The target is an ADF-H domain-containing protein from Streptomycetaceae.

Target sequence: MVIVDKSGTAETYDDFLDQLPADEPRFVVYDLAFTVGGGERRKISLISWCPEGTTTKLRMVHSSTYNQVRNVLDGVAMYVQATDISDVEYSELVSRAS

Starting nanobody (VHH), numbered sequentially along the chain: QVQLQESGGGLVQPGGSLRLSCAASGSISSFASMGWYRQAPGKQRELVAAIVRSGRTYYADSVKGRFTISRDNAKNTVYLQMNSLKPEDTAVYYCTARDSVDRGRYWGQGTQVTVSS

Co-folded model of the target and the binder:
Amino acid sequence: MVIVDKSGTAETYDDFLDQLPADEPRFVVYDLAFTVGGGERRKISLISWCPEGTTTKLRMVHSSTYNQVRNVLDGVAMYVQATDISDVEYSELVSRAS
Amino acid sequence: QVQLQESGGGLVQPGGSLRLSCAASGSISSFASMGWYRQAPGKQRELVAAIVRSGRTYYADSVKGRFTISRDNAKNTVYLQMNSLKPEDTAVYYCTARDSVDRGRYWGQGTQVTVSS
């Protein structure tokens, strides 16, 4: 399962975060836009969302699918594995991207 | 070893309110997040609310506008204010924390909330 959203300010990203299911895993391809030293940068990020509370069966399916998703994607500059909402905060992603 | 102790659960009528508390044995400023999950009989544990180190809060759709998560770093305590309670809110509520350094997740023992006439 792949979700692609256009990047923008932190506010746009926060709207996306509100849509992440609390009990279902997702693969997200997000074009992260941010500013470093006054210049705008963009990095395509693959986020493997597997929240706490995911059933064992769903977690196993998600884990077994991960390599297949990576193999079909081009241009991904950053990979994030997340089990908690703190793992996908905008500031956390920008910190990793910088 | 982090210990989390919930309190404040109980029996309440529909439309009522409860406030849950979760006291941590260590400083909560070191956690990447703290929050509440709940589990009703026969159902999976689900997120109710979370608060991250920056103070941003997140809520499940089913509780938005009714529940408020907050924290008091000086008391090492996280709170869940539950208003307009419904029978579907009946569950064991678990406090949880995610450590920012070792990425470990810690759980409390749970507190029962029952919403019934």

All the structures and binding effects described here are computed, and none has been measured.

## Candidate 1: R56N and R105E

The binder's R56, in CDR2, forms a salt bridge with target D14, while R105, in CDR3, pairs with target E52 and D84. On this prediction, replacing both would make binding far weaker. The model cannot place the variant reliably. Putting a glutamate opposite acidic residues is a plausible cause, though the effects of the two replacements cannot be separated.

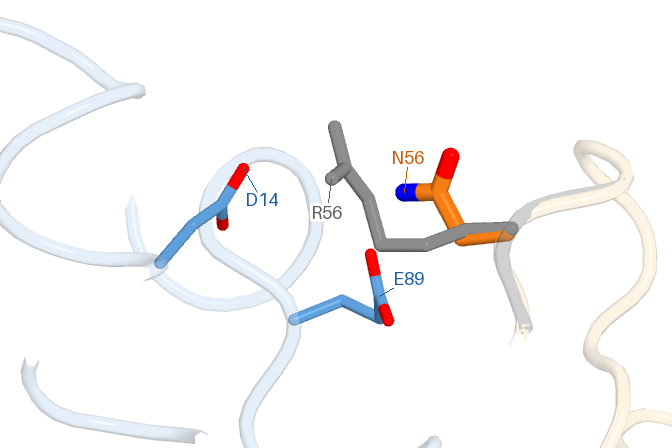
R56N, laid onto the parent's pose near target D14 and E89, with the old side chain gray, the new one orange and target residues blue. Here and below, any dashes link polar atoms that lie close in one sampled model; the discussion ignores those that don't recur across predictions.

## Candidate 2: R56L

Here only R56, the binder's partner for target D14, changes. Leucine is predicted to leave binding about as it is. It just grazes target D14 and L17, while binder Y58 gains contact with target A22, including a hydrogen bond to its backbone. Either the salt bridge contributes little or the new contact makes up for it.

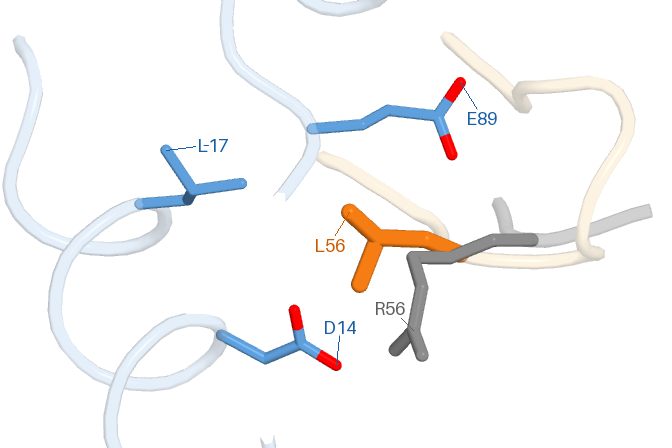
R56L with target D14, L17 and E89.

## Candidate 3: R56H

The same arginine facing target D14 now gives way to histidine. With R56H, the binder is expected to bind more readily, and this becomes the parent. The ring rests against target D14 and hydrogen-bonds to D18, and binder Y58 again engages target A22. Since leucine also brings that Y58 contact, the advantage probably lies in histidine's own fit against this acidic helix.

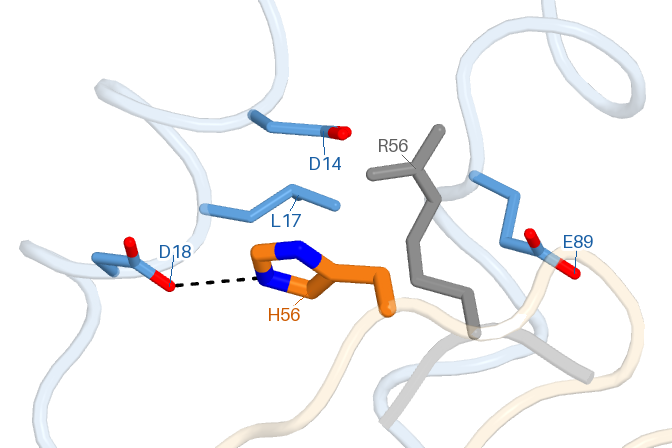
R56H with target D14, L17, D18 and E89.

## Candidate 4: R53E

R53, in the binder's CDR2, only brushes target E89. In the model, the R53E variant looks like a worse binder than the parent. The glutamate is just as loosely engaged, and binder R103 loses its salt bridge to target E92. Reversing the charge near an acidic patch may be costly when no new contact offsets it.

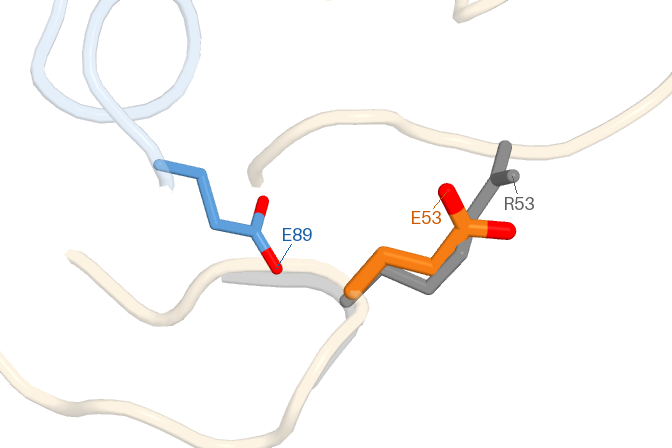
R53E with target E89.

## Candidate 5: R105K

The binder's R105 lies against target E52 and forms salt bridges with both E52 and D84. By this calculation, lysine there would weaken binding. K105 keeps those contacts, but the link between binder R103 and target E92 disappears. Positive charge alone seems insufficient, and arginine's broad, flat tip may hold CDR3 in a better arrangement.

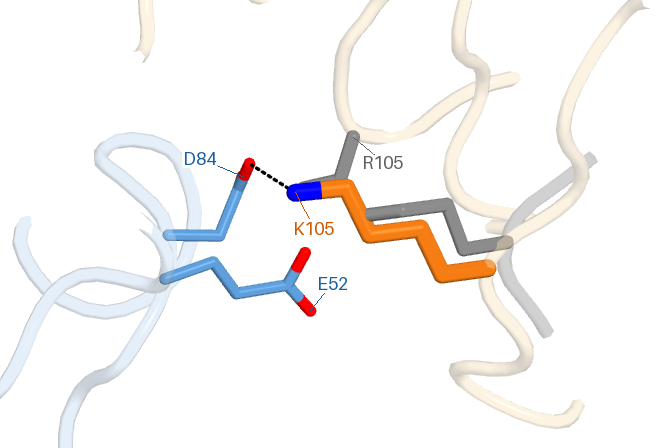
R105K with target E52 and D84.

## Candidate 6: V52L and R53E

In CDR2, binder V52 sits against target I85, S86 and E89, and R53 skims E89. Together, the replacements are predicted to strengthen binding, and both pass into the parent.

L52 leans on target E89. Binder E53 hydrogen-bonds to target S91 and, through a backbone contact, to E89, despite their like charges. In the framework, Y37 gains a hydrogen bond to target D84 and R45 a salt bridge to target E52, while binder S33, L47 and S54 give up contacts. R53E fared worse alone, so leucine may shift the interface into a position that suits the glutamate, but V52L is not tested by itself.

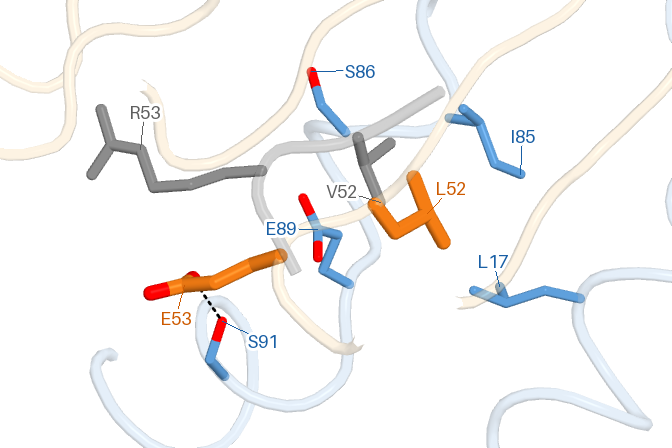
V52L and R53E with target L17, I85, S86, E89 and S91.

## Candidate 7: T57P

The binder's T57, in CDR2, makes only glancing contact with target D18. With proline there, the binder is computed to bind much as before, so the parent stays. P57 is equally peripheral, although binder L52 now meets target I85 and H56 settles against D18. This position appears to tolerate a more rigid backbone.

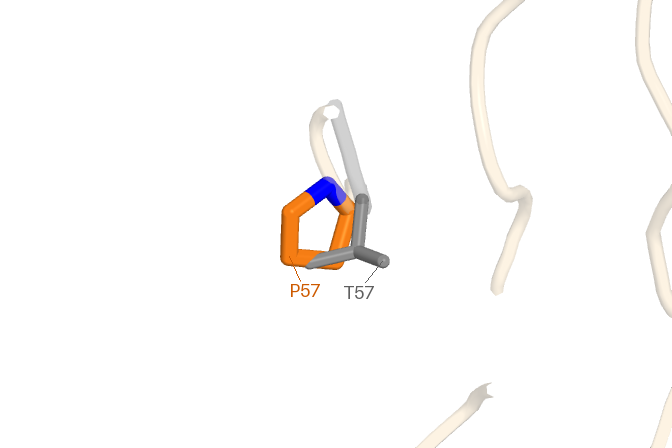
T57P, with no target residue close enough to draw.

## Candidate 8: R105A

In the current parent, binder R105 rests on target D84 and forms a salt bridge with it. The R105A variant looks like a poorer binder in the prediction. Alanine has no lasting contact with the target, and binder Y58 no longer lies against target A22. As with lysine, the result suggests that arginine itself matters here.

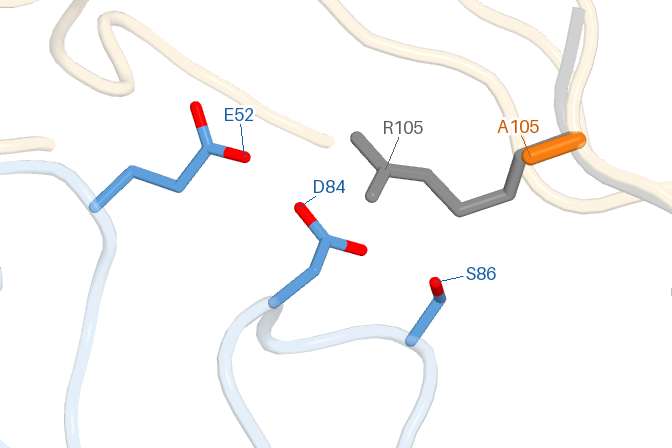
R105A with target E52, D84 and S86.

## Candidate 9: Y58F and R98L

Binder Y58 nestles against target L17, A22 and I85 and hydrogen-bonds to the backbone of L20 and A22. In CDR3, R98 hydrogen-bonds to target S86 and pairs with D87. On this prediction, the two replacements would make binding much weaker.

F58 touches target L20, A22, W49 and I85, and L98 touches D84, but neither side chain can make the old polar bonds. The framework contacts of Y37 with target D84 and R45 with target E52 also go. Either replacement could be responsible.

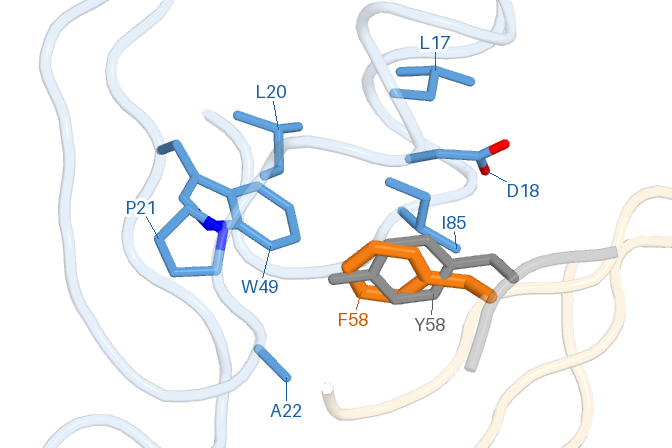
Y58F with target L17, D18, L20, P21, A22, W49 and I85.

## Candidate 10: S33R and L52F

The binder's S33, in CDR1, lightly touches target S86 and E89, and L52 leans on E89. This pair is predicted to weaken binding sharply. R33 does form salt bridges with target E89 and E92, and F52 reaches L17, I85 and E89. However, binder S54 and H56 lose their hydrogen bonds to target D14 and D18. The added bulk may push CDR2 out of its preferred position.

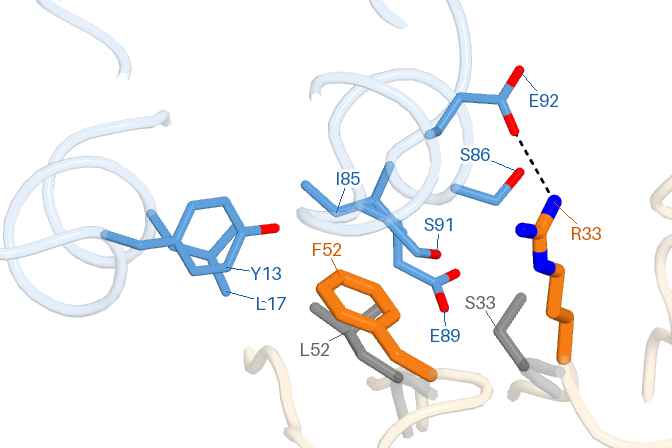
S33R and L52F with target Y13, L17, I85, S86, E89, S91 and E92.

## Candidate 11: L52P and Y58K

Both replacements fall in CDR2, where L52 contacts target E89 and Y58 spans L17, I85 and the backbone of L20 and A22. The binder is now expected to bind far less readily, and no dependable bound structure emerges. Proline could distort the loop, and lysine could be a poor match for the nonpolar patch under the tyrosine ring.

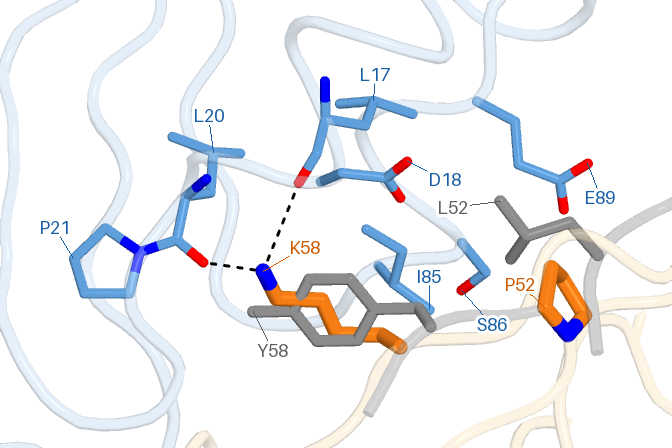
L52P and Y58K with target L17, D18, L20, P21, I85, S86 and E89.

## Candidate 12: T57R

Binder T57 remains at the edge of the interface, just within reach of target D18. The T57R variant looks like a better binder in the model and becomes the parent. Arginine also only grazes D18, so the contacts do not explain the gain. Longer-range attraction to the acidic surface is one possibility.

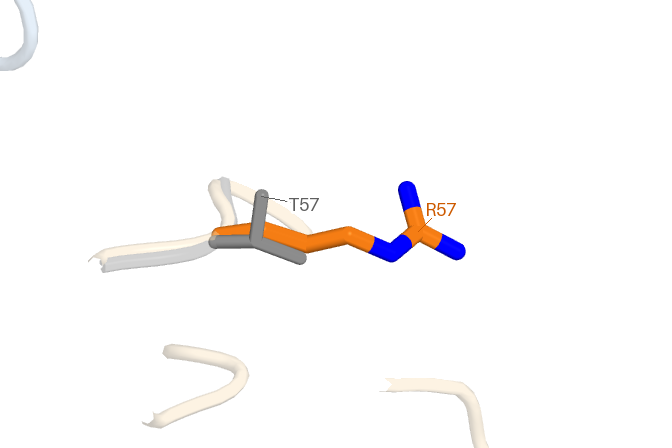
T57R, with no target residue near enough to be shown.

## Candidate 13: S33L and S54R

Binder S33 brushes target S86 and E89, while S54, in CDR2, hydrogen-bonds to D14. As computed, replacing both serines would make binding weaker. L33 meets target S86, and R54 forms a salt bridge with D14, touches Y90 and hydrogen-bonds to the backbone of A10. Binder Y37, though, stops resting on target D84. Larger side chains may gain local contacts at the expense of the overall fit.

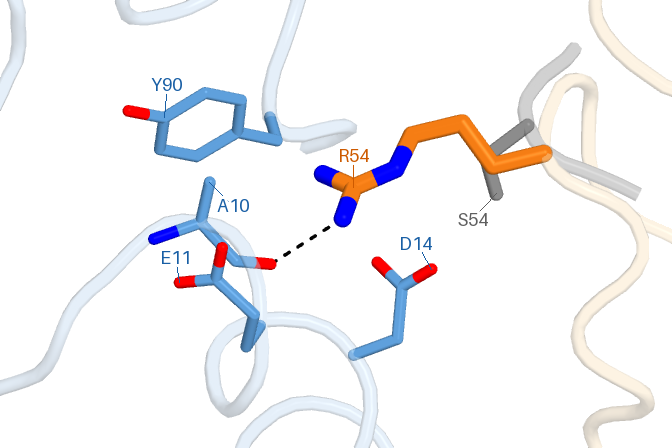
S54R with target A10, E11, D14 and Y90.

## Candidate 14: L52N

In this parent, binder L52 lies against target I85 and E89. Asparagine is predicted to weaken binding greatly. It still touches E89 and adds a hydrogen bond to target D14, but leaves I85. Binder E53 loses its backbone hydrogen bond with target E89, and R105 its salt bridge with target E52. A nonpolar side chain beside I85 probably helps seat the loop.

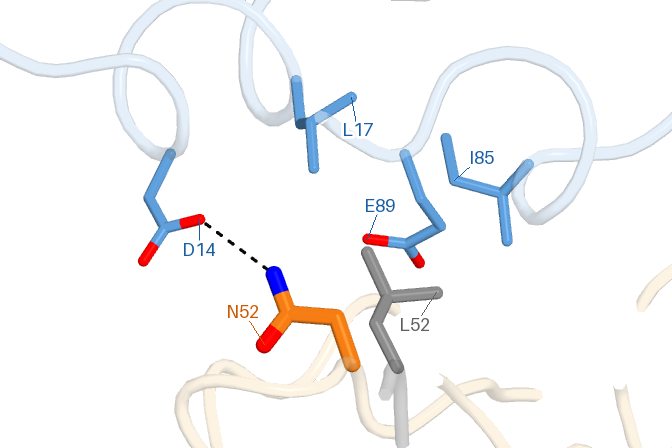
L52N with target D14, L17, I85 and E89.

## Candidate 15: Y58F

Binder Y58 covers target L17, D18 and I85 and hydrogen-bonds to the backbone of L20 and A22. The replacement removes only its hydroxyl. With Y58F, the binder is expected to bind much less readily. The ring still contacts target I85 and touches A22, but the backbone hydrogen bonds are gone, and a new one from binder S33 to target E89 does not compensate. The hydroxyl appears to be a key anchor, and its loss could be enough to explain candidate 9.

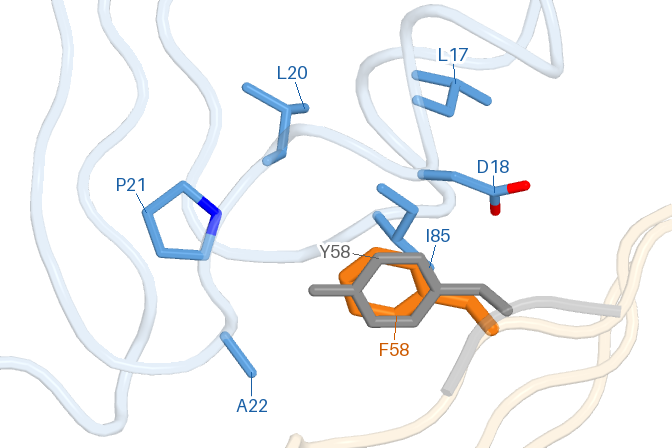
Y58F with target L17, D18, L20, P21, A22 and I85.

## Candidate 16: H56N

The binder's H56 rests on target D14 and hydrogen-bonds to D18. The modelled H56N variant looks like a far worse binder than the parent. N56 bonds to target D14 instead and touches Y13 and L17. Binder K64 picks up target D18, but S54 loses D14 and R45 loses its backbone bond to target G53. Histidine's shape and reach seem to matter more than polarity alone, and asparagine may have contributed to the result for candidate 1.

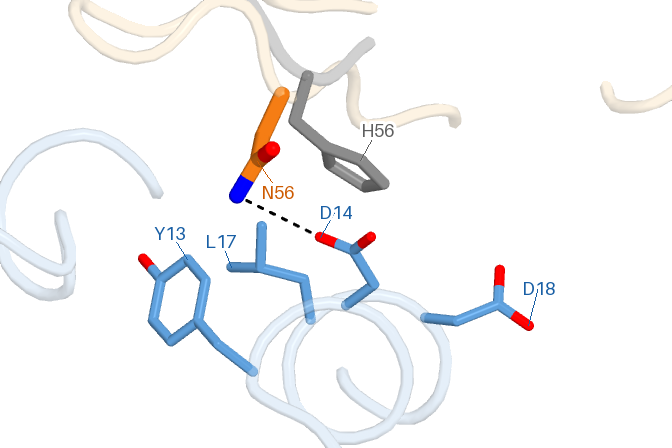
H56N with target Y13, D14, L17 and D18.

## Candidate 17: Y58F and R98W

These replacements change binder Y58, which holds the target backbone at L20 and A22, and R98, which bonds to target S86 and D87. On this prediction, they would make binding far weaker. F58 stays on target L17 and I85, and W98 lies against S86 and E92, but both positions lose their polar bonds. Y58F alone already carries a large penalty, so the tryptophan's own effect is unclear.

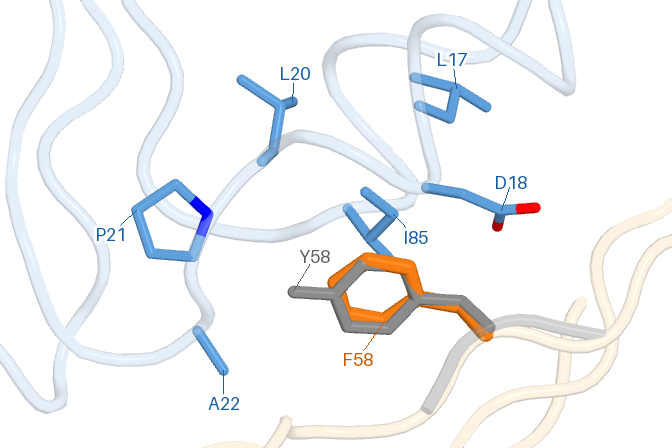
Y58F beside target L17, D18, L20, P21, A22 and I85.

## Candidate 18: Y58D

Aspartate replaces the binder tyrosine that lies across target L17, D18 and I85 and reaches the L20 and A22 backbone. Y58D is predicted to weaken binding severely, and the model finds no convincing placement. Aspartate is probably too short to reach that backbone, and it would bring negative charge close to target D18.

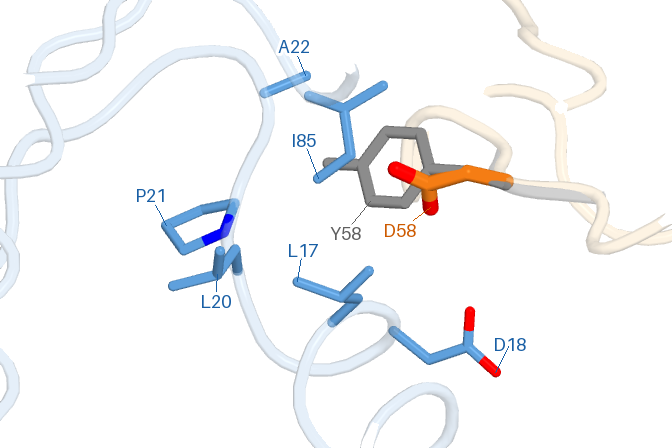
Y58D, laid onto the parent's pose, with target L17, D18, L20, P21, A22 and I85.

## Candidate 19: A50V and E53D

In CDR2, binder A50 scarcely reaches target I85, while E53 hydrogen-bonds to S91 and has a backbone bond with E89. With both replaced, the binder is computed to bind far less readily. V50 presses against target I85 and D53 keeps the glutamate's contacts, while binder R45 loses its backbone bond to target G53. Crowding by valine is possible, but the contacts do not account for so large a drop.

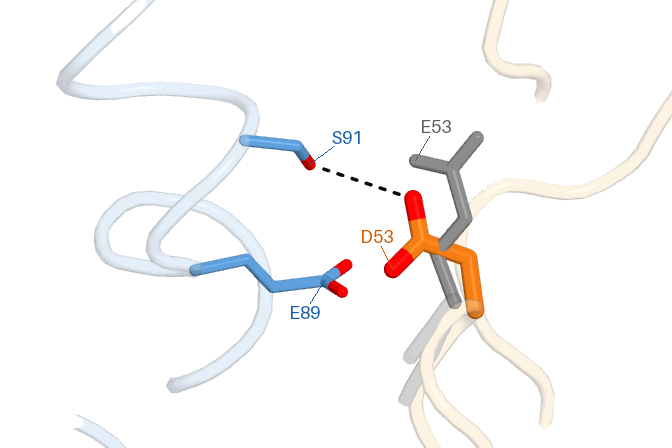
E53D with target E89 and S91.

## What this target wants from a binder

The best design is candidate 12, carrying V52L, R53E, R56H and T57R. It is predicted to bind far better than the starting nanobody, and its modelled interface is confident.

Final sequence: QVQLQESGGGLVQPGGSLRLSCAASGSISSFASMGWYRQAPGKQRELVAAILESGHRYYADSVKGRFTISRDNAKNTVYLQMNSLKPEDTAVYYCTARDSVDRGRYWGQGTQVTVSS

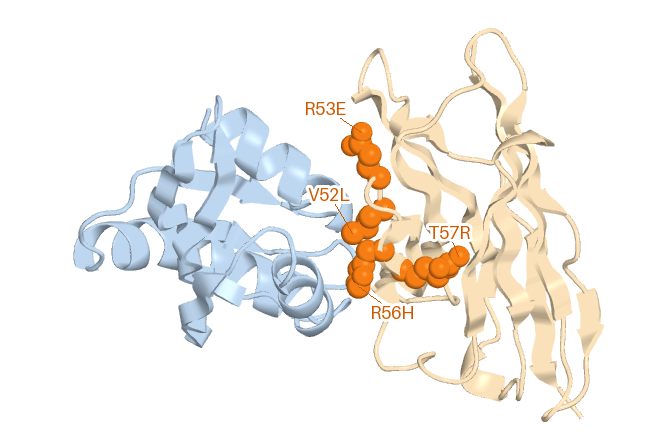
The final complex, with the target pale blue, the binder pale orange and side chains that differ from the start as orange spheres.

The predictions favor a CDR2 built around Y58, with its ring on target L17 and I85 and its hydroxyl reaching the backbone of L20 and A22. They prefer histidine at binder position 56, against target D14 and D18, and a medium-sized nonpolar residue such as leucine at 52, beside I85 and E89. E53 is favored only in the company of L52. Arginine helps at 57, for reasons the contacts leave open.

In CDR3, the model favors arginine at 105, facing target E52 and D84. R98 and R103 pair with target D87 and E92 and are sensible to keep, although neither is replaced on its own. The framework takes part too, with Y37 on target D84, R45 on target E52 and G53, and L47 on target I85.

The predictions argue against removing the Y58 hydroxyl, putting asparagine at 52 or 56, or trading R105 for lysine or alanine. Extra bulk at 33, 50, 52 or 54 deserves caution, though that evidence comes from paired replacements. Even on this acidic surface, a new salt bridge is no guarantee of better predicted binding, especially when existing contacts are lost along the way.